User: The target is a LIM zinc-binding domain-containing protein from Platyhelminthes.

Target sequence: MSDSKMTGAESGEVFQCSNCEKSLVGQRYILNSEKPYCIDCYDANFTNSCAACGKRITSASKDLSFQDRHWHEACFVCTECKSSLADRPFATKDDAIFCPDCFDEKFAARCDGCGKTFKAAMRKYEYKGGAWHEECFLCAECHQPIGAKSFIPRGGDIICVQCYEDKFAQKCAKCEAVWKTYFI

Starting minibinder: PPEWGRPRRNYTGLIAFFVAEGMRIDEDGRLVPYDPRQVPRARLADRVDDMEAILRDGELREYLLANRRSEEEVAEAERAFRRVIRSLQ

A model of the two together, with the target as the first chain:
Amino acid sequence: MSDSKMTGAESGEVFQCSNCEKSLVGQRYILNSEKPYCIDCYDANFTNSCAACGKRITSASKDLSFQDRHWHEACFVCTECKSSLADRPFATKDDAIFCPDCFDEKFAARCDGCGKTFKAAMRKYEYKGGAWHEECFLCAECHQPIGAKSFIPRGGDIICVQCYEDKFAQKCAKCEAVWKTYFI
Amino acid sequence: PPEWGRPRRNYTGLIAFFVAEGMRIDEDGRLVPYDPRQVPRARLADRVDDMEAILRDGELREYLLANRRSEEEVAEAERAFRRVIRSLQ
């Protein structure tokens, strides 16, 4: 018991709160940067403010953090569905927080063919600012997926090379005749 | 643009609070263990997992050393922490 006497930076001074100067003898106290504080002064001056509710997260409360932002555990919920995001992946946007499902529904890019969102890691076709599922990136003439095939943009449409050659391109009859030796 | 991540627990306040609940300065200026019978069990009963993590991961030790507590004070605080955890189970 006697060997538990306080040591260090507080040696030789009256033992009191470093902010309000009330005695800490016989009281609970919190150390911060080697200085003692009463719990009330610690909670008022050295705790983080919750990004959701704006109130301080007192020393007795759980403090969840991401980057420079902090939340009470009970405040760390999806803005849309209110499910807890503690111990889960989440997204932030414009100071709001979202579970993955709600974020995708509210903000994820949508297929310009079918209007539905893209699932994570799904392959998508991008062209001139638009995005499509593989099965939604279709030739405007034959309505088949382009897939890995080449395509021709024409007006606002996408045309597969086969349809373009069949319906819109002029063919040089002489170039075909020269290429193929016809005699016999 | 959106920021994706996972939250992590910031234990700084909880460590300080648990130290304040586990150690105090007596009327003679000595650092002494708190009396487990005076611990507000209702405020700590759902905290046992946090207390175990803080103890297991060395975060209590790091906090106390950062505030210039001796190795002997660290060992005493760890023993007090274990006594509180046991009393809540």

All structures and binding effects discussed here are inferred by computation, not measured.

The first candidate is G5P/R9H, in the binder's N-terminal loop. G5 makes a backbone hydrogen bond with target F90, while R9 rests on target L64 and forms salt bridges with E73 and D87, close to the like-charged K62. Does this leave binding better or worse than at the start?

Expert: Better, by prediction, so it becomes the incumbent. P5 keeps the backbone bond and packs against target F66 and F90. H9 touches target K62 and L64 and hydrogen-bonds to D87 and the A86 backbone. Proline plausibly stiffens the loop while covering aromatic surface, but neither substitution is tested alone.

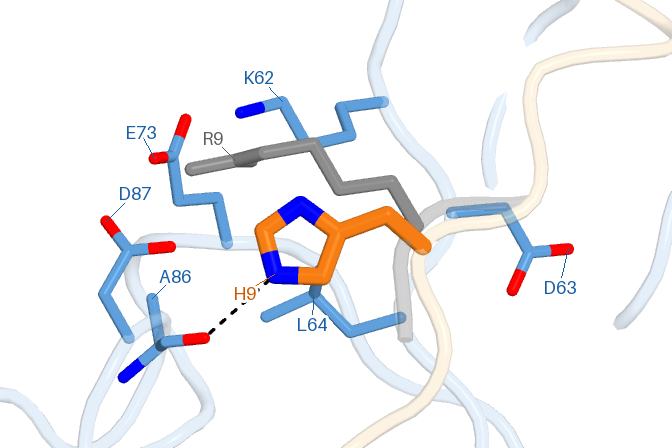
R9H beside target K62, L64, E73, A86 and D87, with the old side chain gray, the new one orange and target residues blue. Dashes in these pictures mark polar contacts in a single prediction; only those that persist from model to model count as bonds in the text.

User: Binder R8 pairs its backbone with target S65, and D26, in the binder's first strand, has no stable contact. Does R8Q/D26G reduce binding?

Expert: Yes, predicted binding drops sharply, and no reliable bound arrangement emerges. Glutamine could make the same backbone bond, so the contacts don't explain this. Glycine may loosen the strand.

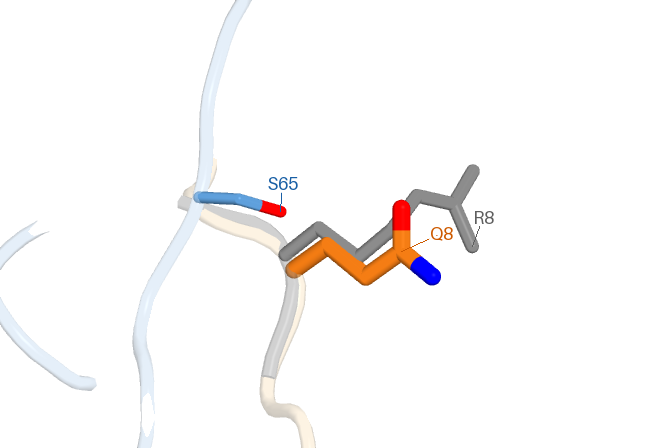
R8Q beside target S65.

User: Binder A20, in the first helix, grazes target Y29 and I30, and binder R24, in the first strand, grazes Y29 too. Does A20L/R24V sacrifice binding strength?

Expert: Yes, modelled strength is sacrificed, and the binder's placement becomes uncertain. Leucine may be too bulky where the helix approaches the target, though R24V could also contribute.

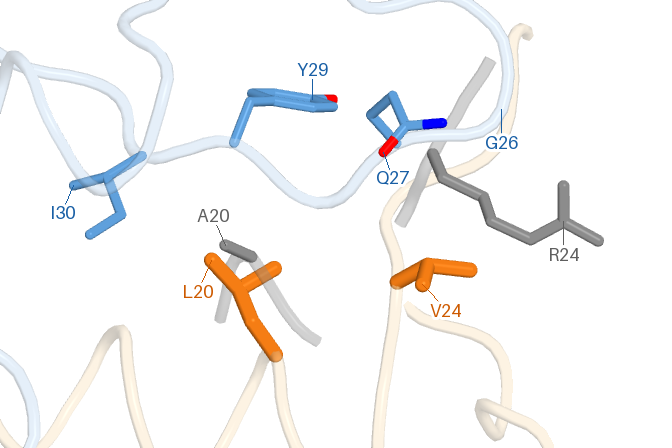
A20L/R24V laid onto the earlier pose, near target G26, Q27, Y29 and I30.

User: In the first helix, F17 lies against target S59 and A60, while M23 in the binder's first strand brushes target Y29. Should we expect F17L/M23V to improve the binder?

Expert: No, expect a decline. The new contacts cannot be assigned reliably. Both side chains shrink, and leucine may cover that stretch of the target less well than an aromatic ring.

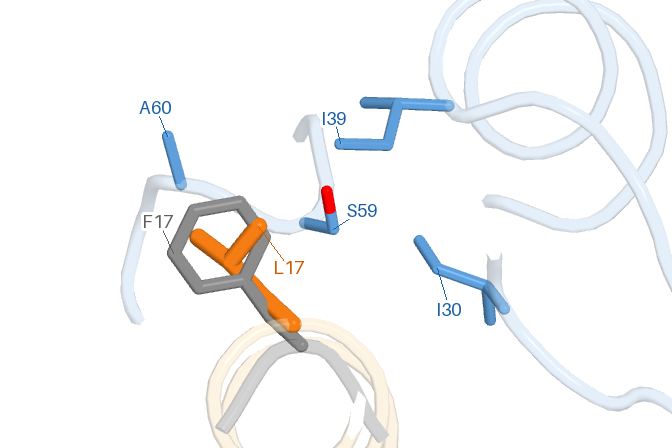
F17L with target I30, I39, S59 and A60.

User: Binder R6 hydrogen-bonds to the backbone of target D87 and leans on P89. A16, in the first helix, meets target I30. Does R6I/A16V retain, exceed or fall short of the incumbent's binding?

Expert: It falls far short in the predictions, with no dependable pose. Isoleucine cannot offer a side-chain hydrogen bond, and branched valine suits a helix less well than alanine, so either could be responsible.

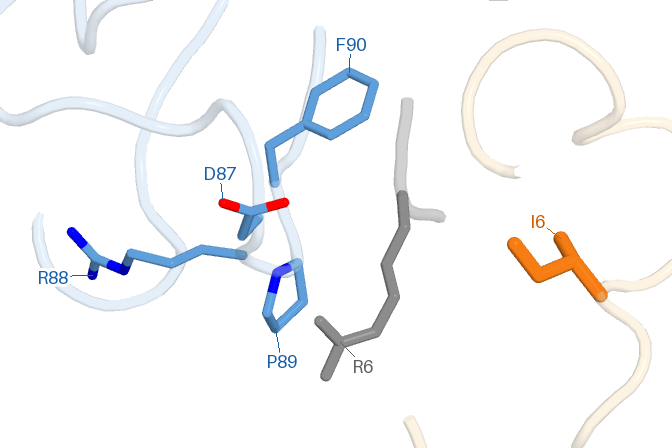
R6I laid onto the earlier pose, beside target D87, R88, P89 and F90.

User: A16E/Y63I changes that same alanine along with Y63, which reaches from the fourth helix to hydrogen-bond with the backbone of target L31. Is binding better or worse?

Expert: Much worse, as computed, and the complex is poorly defined. Glutamate would put a charge against the target's nonpolar I30, while isoleucine lacks tyrosine's hydroxyl. Both are plausible costs.

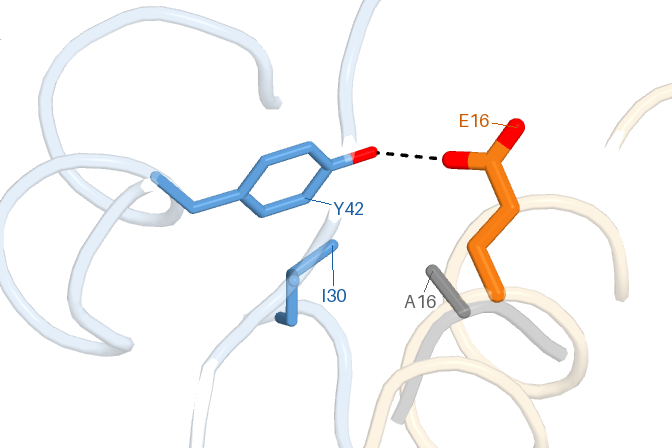
A16E with target I30 and Y42.

User: Binder loop residue N10 packs and pairs backbones with target D63, and also hydrogen-bonds to S65. Does N10P/Y63R, which again replaces the tyrosine at target L31, reduce binding?

Expert: Yes, it is predicted to reduce it greatly, leaving no trustworthy pose. Proline has no backbone amide hydrogen and may disrupt the pairing, although its effect cannot be separated from that of Y63R.

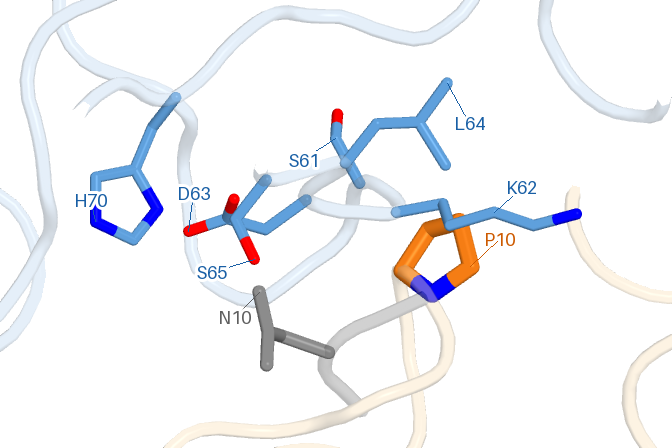
N10P laid onto the earlier pose, near target K62, D63, L64, S65 and H70.

User: Binder P5 sits against target F66 and F90, and R47, in a later binder loop, hydrogen-bonds to the backbone of target A60. Does P5F/R47F sacrifice strength?

Expert: Yes, a great deal of predicted strength is lost, and the binder has no clear placement. Phenylalanine would remove proline's backbone restraint at one site and arginine's hydrogen-bond donors at the other.

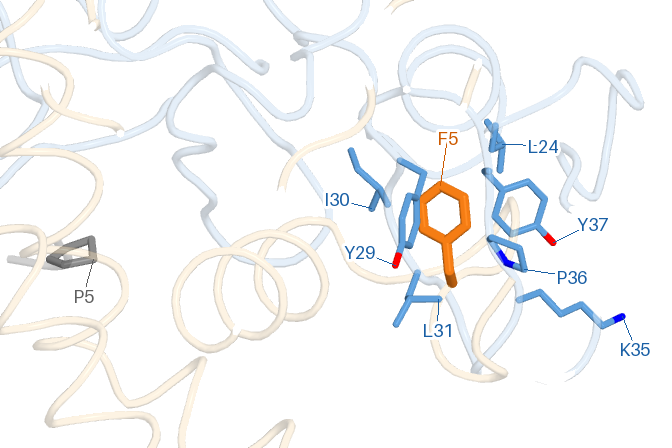
P5F laid onto the earlier pose, with target Y29, I30, L31 and Y37 among the residues drawn.

User: D50, in the third helix, forms a salt bridge with target K62. N67, in the fourth, touches target L31 and bonds to the E34 backbone. If we introduce D50W/N67H, should we expect improvement?

Expert: No, expect weaker binding. The pose is too uncertain to show new contacts, but tryptophan cannot keep the charge pair, and histidine may not reproduce asparagine's bonding geometry.

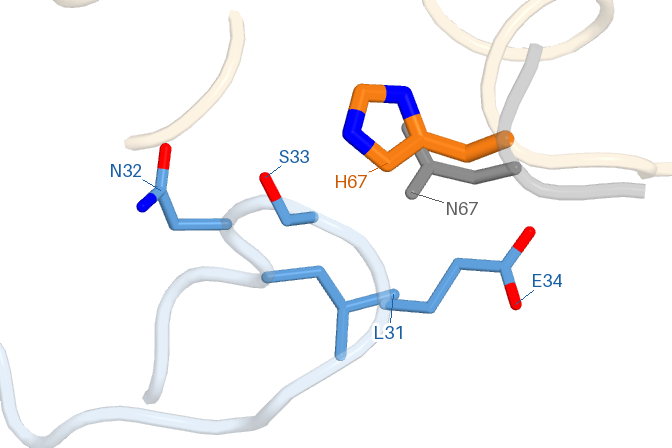
N67H beside target L31, N32, S33 and E34.

User: E21, in the first helix, packs against target R28 and forms a salt bridge with it. The binder's own L31, in its second strand, skims target Y29. Does E21Y/L31I retain, exceed or fall short of the incumbent's binding?

Expert: It retains about the same predicted binding, so the incumbent stays. Y21 still lies against target R28, and binder I31 has no persistent contact. An aromatic ring against arginine may make up for the missing salt bridge.

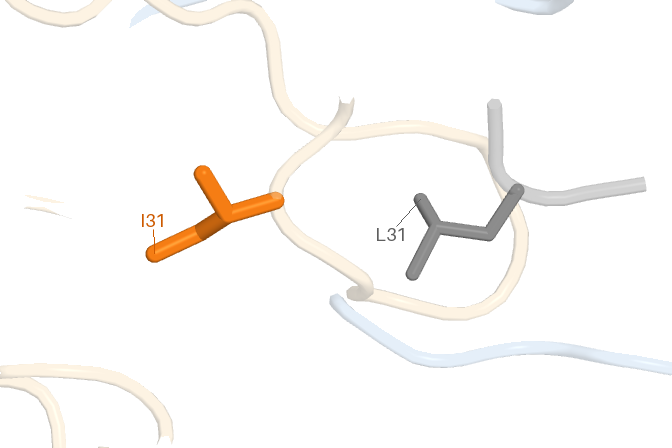
Binder L31I, with the old binder laid onto the new pose and no target residue close enough to draw.

User: P5W/E21Y combines that tyrosine at target R28 with a replacement for the proline against target F66 and F90. Is it better or worse than the incumbent?

Expert: Far worse, according to the predictions, with no settled binding mode. Since E21Y is tolerated alongside L31I, suspicion falls on tryptophan, which may be too large for the site or leave the loop too flexible.

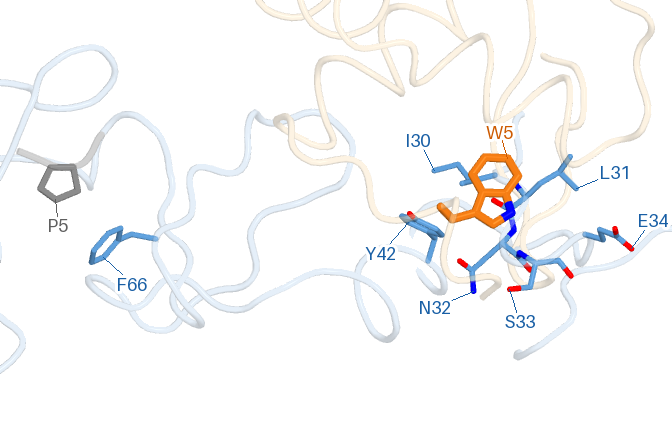
P5W laid onto the earlier pose, with target I30, L31, Y42 and F66 among the residues drawn.

User: I25, in the first strand, contacts target F15, while E27 in the following binder loop has no regular partner. Does I25S/E27M reduce binding?

Expert: No, predicted binding increases greatly, and this becomes the incumbent, with G5P/R9H carried along. S25 only brushes target Y29, and M27 only brushes target K5. Elsewhere, the backbones of binder E21 and Q38 gain hydrogen bonds to target R28, while binder H9 loses its contacts with target K62 and A86. The new side chains' own contacts explain little, but a small polar serine may let the surrounding region settle more favorably.

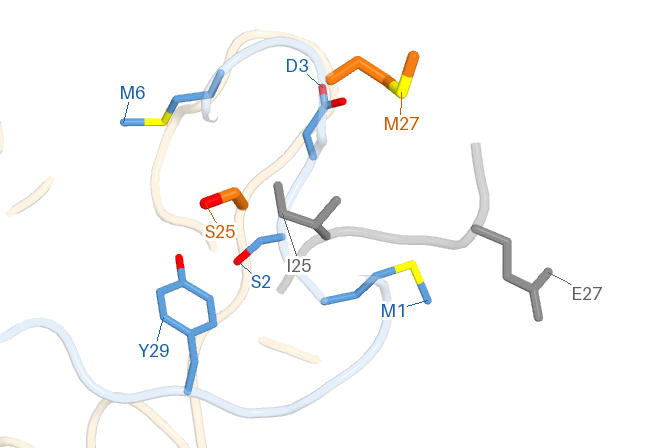
I25S/E27M, with the old binder laid onto the new pose, near target M1, S2, D3, M6 and Y29.

User: P5F/V39E replaces the proline on target F66 and F90 and a loop valine that lightly touches target R28. Does it sacrifice binding strength?

Expert: Yes, computed strength falls steeply, and no convincing pose remains. V39E may contribute, but every candidate with a large aromatic at binder position 5 has fared badly, which suggests that proline's compact ring matters.

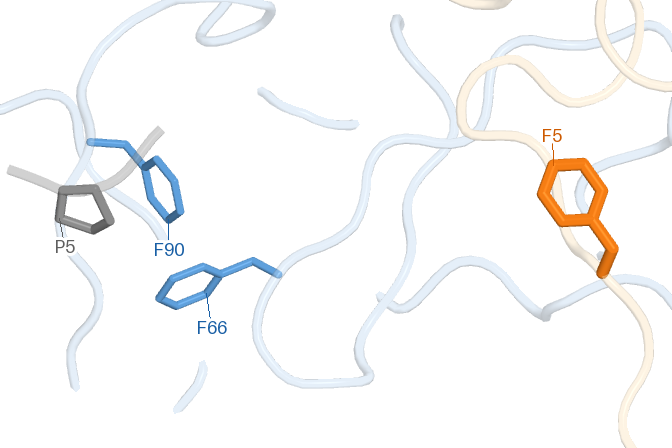
P5F laid onto the earlier pose, beside target F66 and F90.

User: Binder N10 now holds target D63 through backbone pairing, packing and a side-chain hydrogen bond. Binder F17 still covers target S59 and A60. Should we expect N10S/F17Y to improve things?

Expert: No, expect a large decline. S10 keeps the pairing and packing but loses the side-chain bond, and Y17 covers the same residues as before. The pose shifts, however, taking binder L14 off target A60 and S61 and breaking the bond from the binder's E21 backbone to target R28. Either the shorter serine or tyrosine's added hydroxyl might cause that movement.

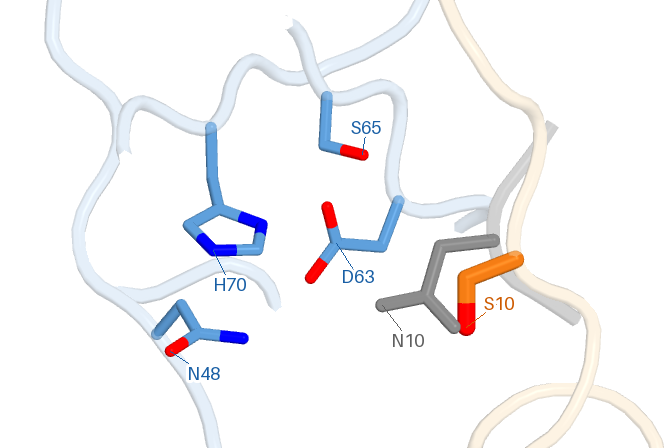
N10S with target N48, D63, S65 and H70.

User: Binder A16 rests on target I30, and binder loop residue R69 just reaches target L31. Does A16V/R69F retain, exceed or fall short of the incumbent's binding?

Expert: It is predicted to fall far short, and its contacts are unresolved. Each candidate replacing A16 has lost heavily, consistent with a tight space beside target I30, though each also carries another substitution.

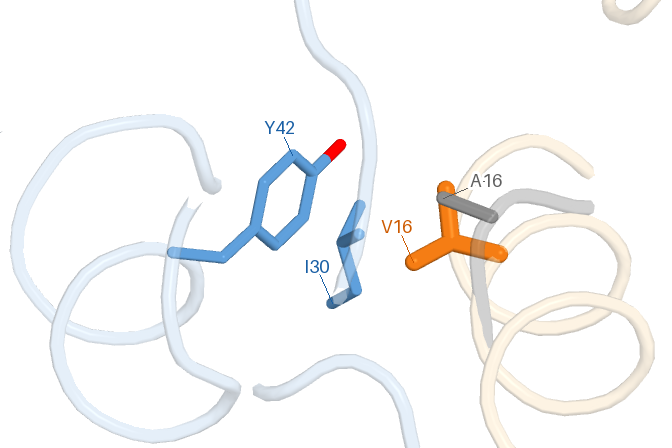
A16V with target I30 and Y42.

User: Binder H9 touches target L64 and hydrogen-bonds to D87, while G22, at the end of the first helix, has no lasting contact. Does H9R/G22L leave binding better or worse?

Expert: Much better, as modelled, making this the incumbent. The restored R9 keeps the packing on target L64 and regains salt bridges with E73 and D87, despite the nearby K62. Binder L22 makes no lasting contact either, but may stabilize the helix. The credit cannot be divided, though the result hints that the earlier gain from G5P/R9H owes more to proline than to histidine.

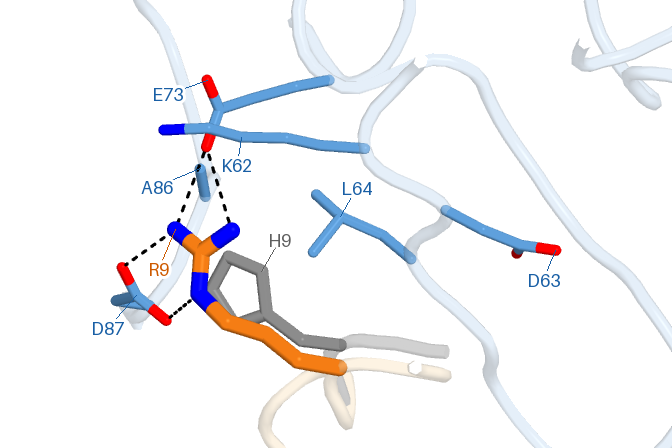
H9R beside target K62, L64, E73, A86 and D87.

User: L14, in the first helix, makes a backbone hydrogen bond with target S59 and nestles against A60, S61 and K62. Binder loop residue D46 grazes that same K62. Does L14I/D46E reduce binding?

Expert: Yes, predicted binding is greatly reduced. I14 keeps the backbone bond but loses the packing, and E46 has no stable contact. Binder Y63 also stops packing against target L31, and binder N67 loses a bond to the target's S33 backbone. Isoleucine branches closer to the backbone than leucine, so it probably fits this surface poorly, although D46E is not ruled out.

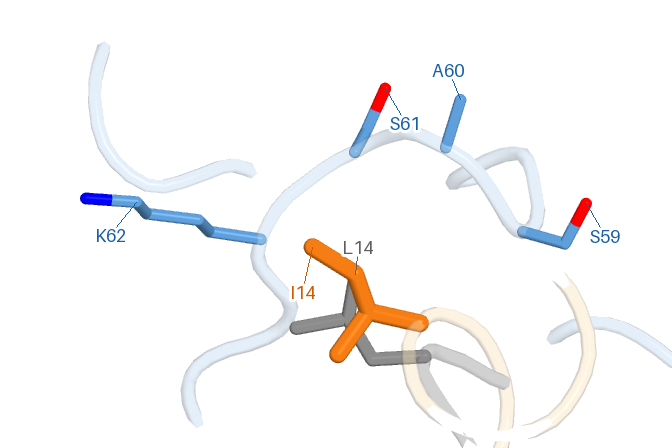
L14I with target S59, A60, S61 and K62.

User: Which design is best overall, and what does this target want from a binder?

Expert: The best carries G5P/G22L/I25S/E27M, with position 9 back to arginine. It is predicted to bind far better than the starting design, with a confidently modelled interface.

Final sequence: PPEWPRPRRNYTGLIAFFVAELMRSDMDGRLVPYDPRQVPRARLADRVDDMEAILRDGELREYLLANRRSEEEVAEAERAFRRVIRSLQ

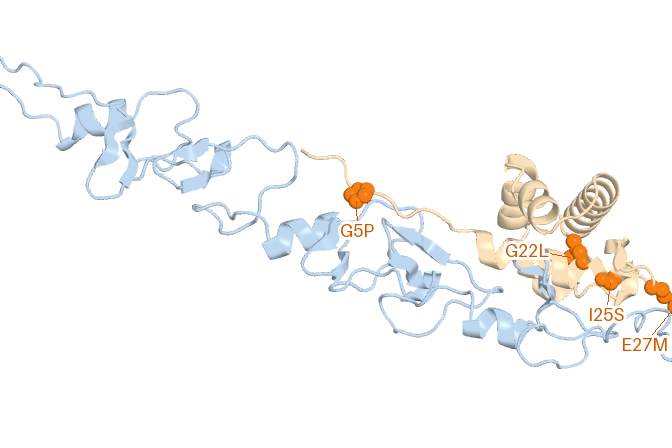
The whole final complex, with the target pale blue, the binder pale orange and side chains that differ from the start as orange spheres.

The predictions favor an extended binder loop that pairs backbones with target F90, S65 and D63. Along it, aromatic W4 covers target P100 and F103, compact P5 meets target F66 and F90, positive R9 bridges target E73 and D87, and polar N10 bonds to target D63.

In the first helix, they favor leucine at 14 and phenylalanine at 17 against the target's S59 to K62 stretch, and a small alanine at 16 against target I30. Position 21 appears to accept glutamate or tyrosine beside target R28. Leucine at 22, serine at 25 and methionine at 27 accompany the large gains despite little direct contact, though S25 hydrogen-bonds to target Y29 in the final model. Farther along, binder R47, Y63 and N67 supply hydrogen bonds to the target's backbone, and acidic D50 pairs with target K62.

Because the substitutions come in pairs, individual preferences remain inferences. The predictions argue against large aromatics at binder position 5, proline or serine at 10, isoleucine at 14, larger residues at 16, and hydrophobic replacements for the polar anchors at 47, 50 and 63.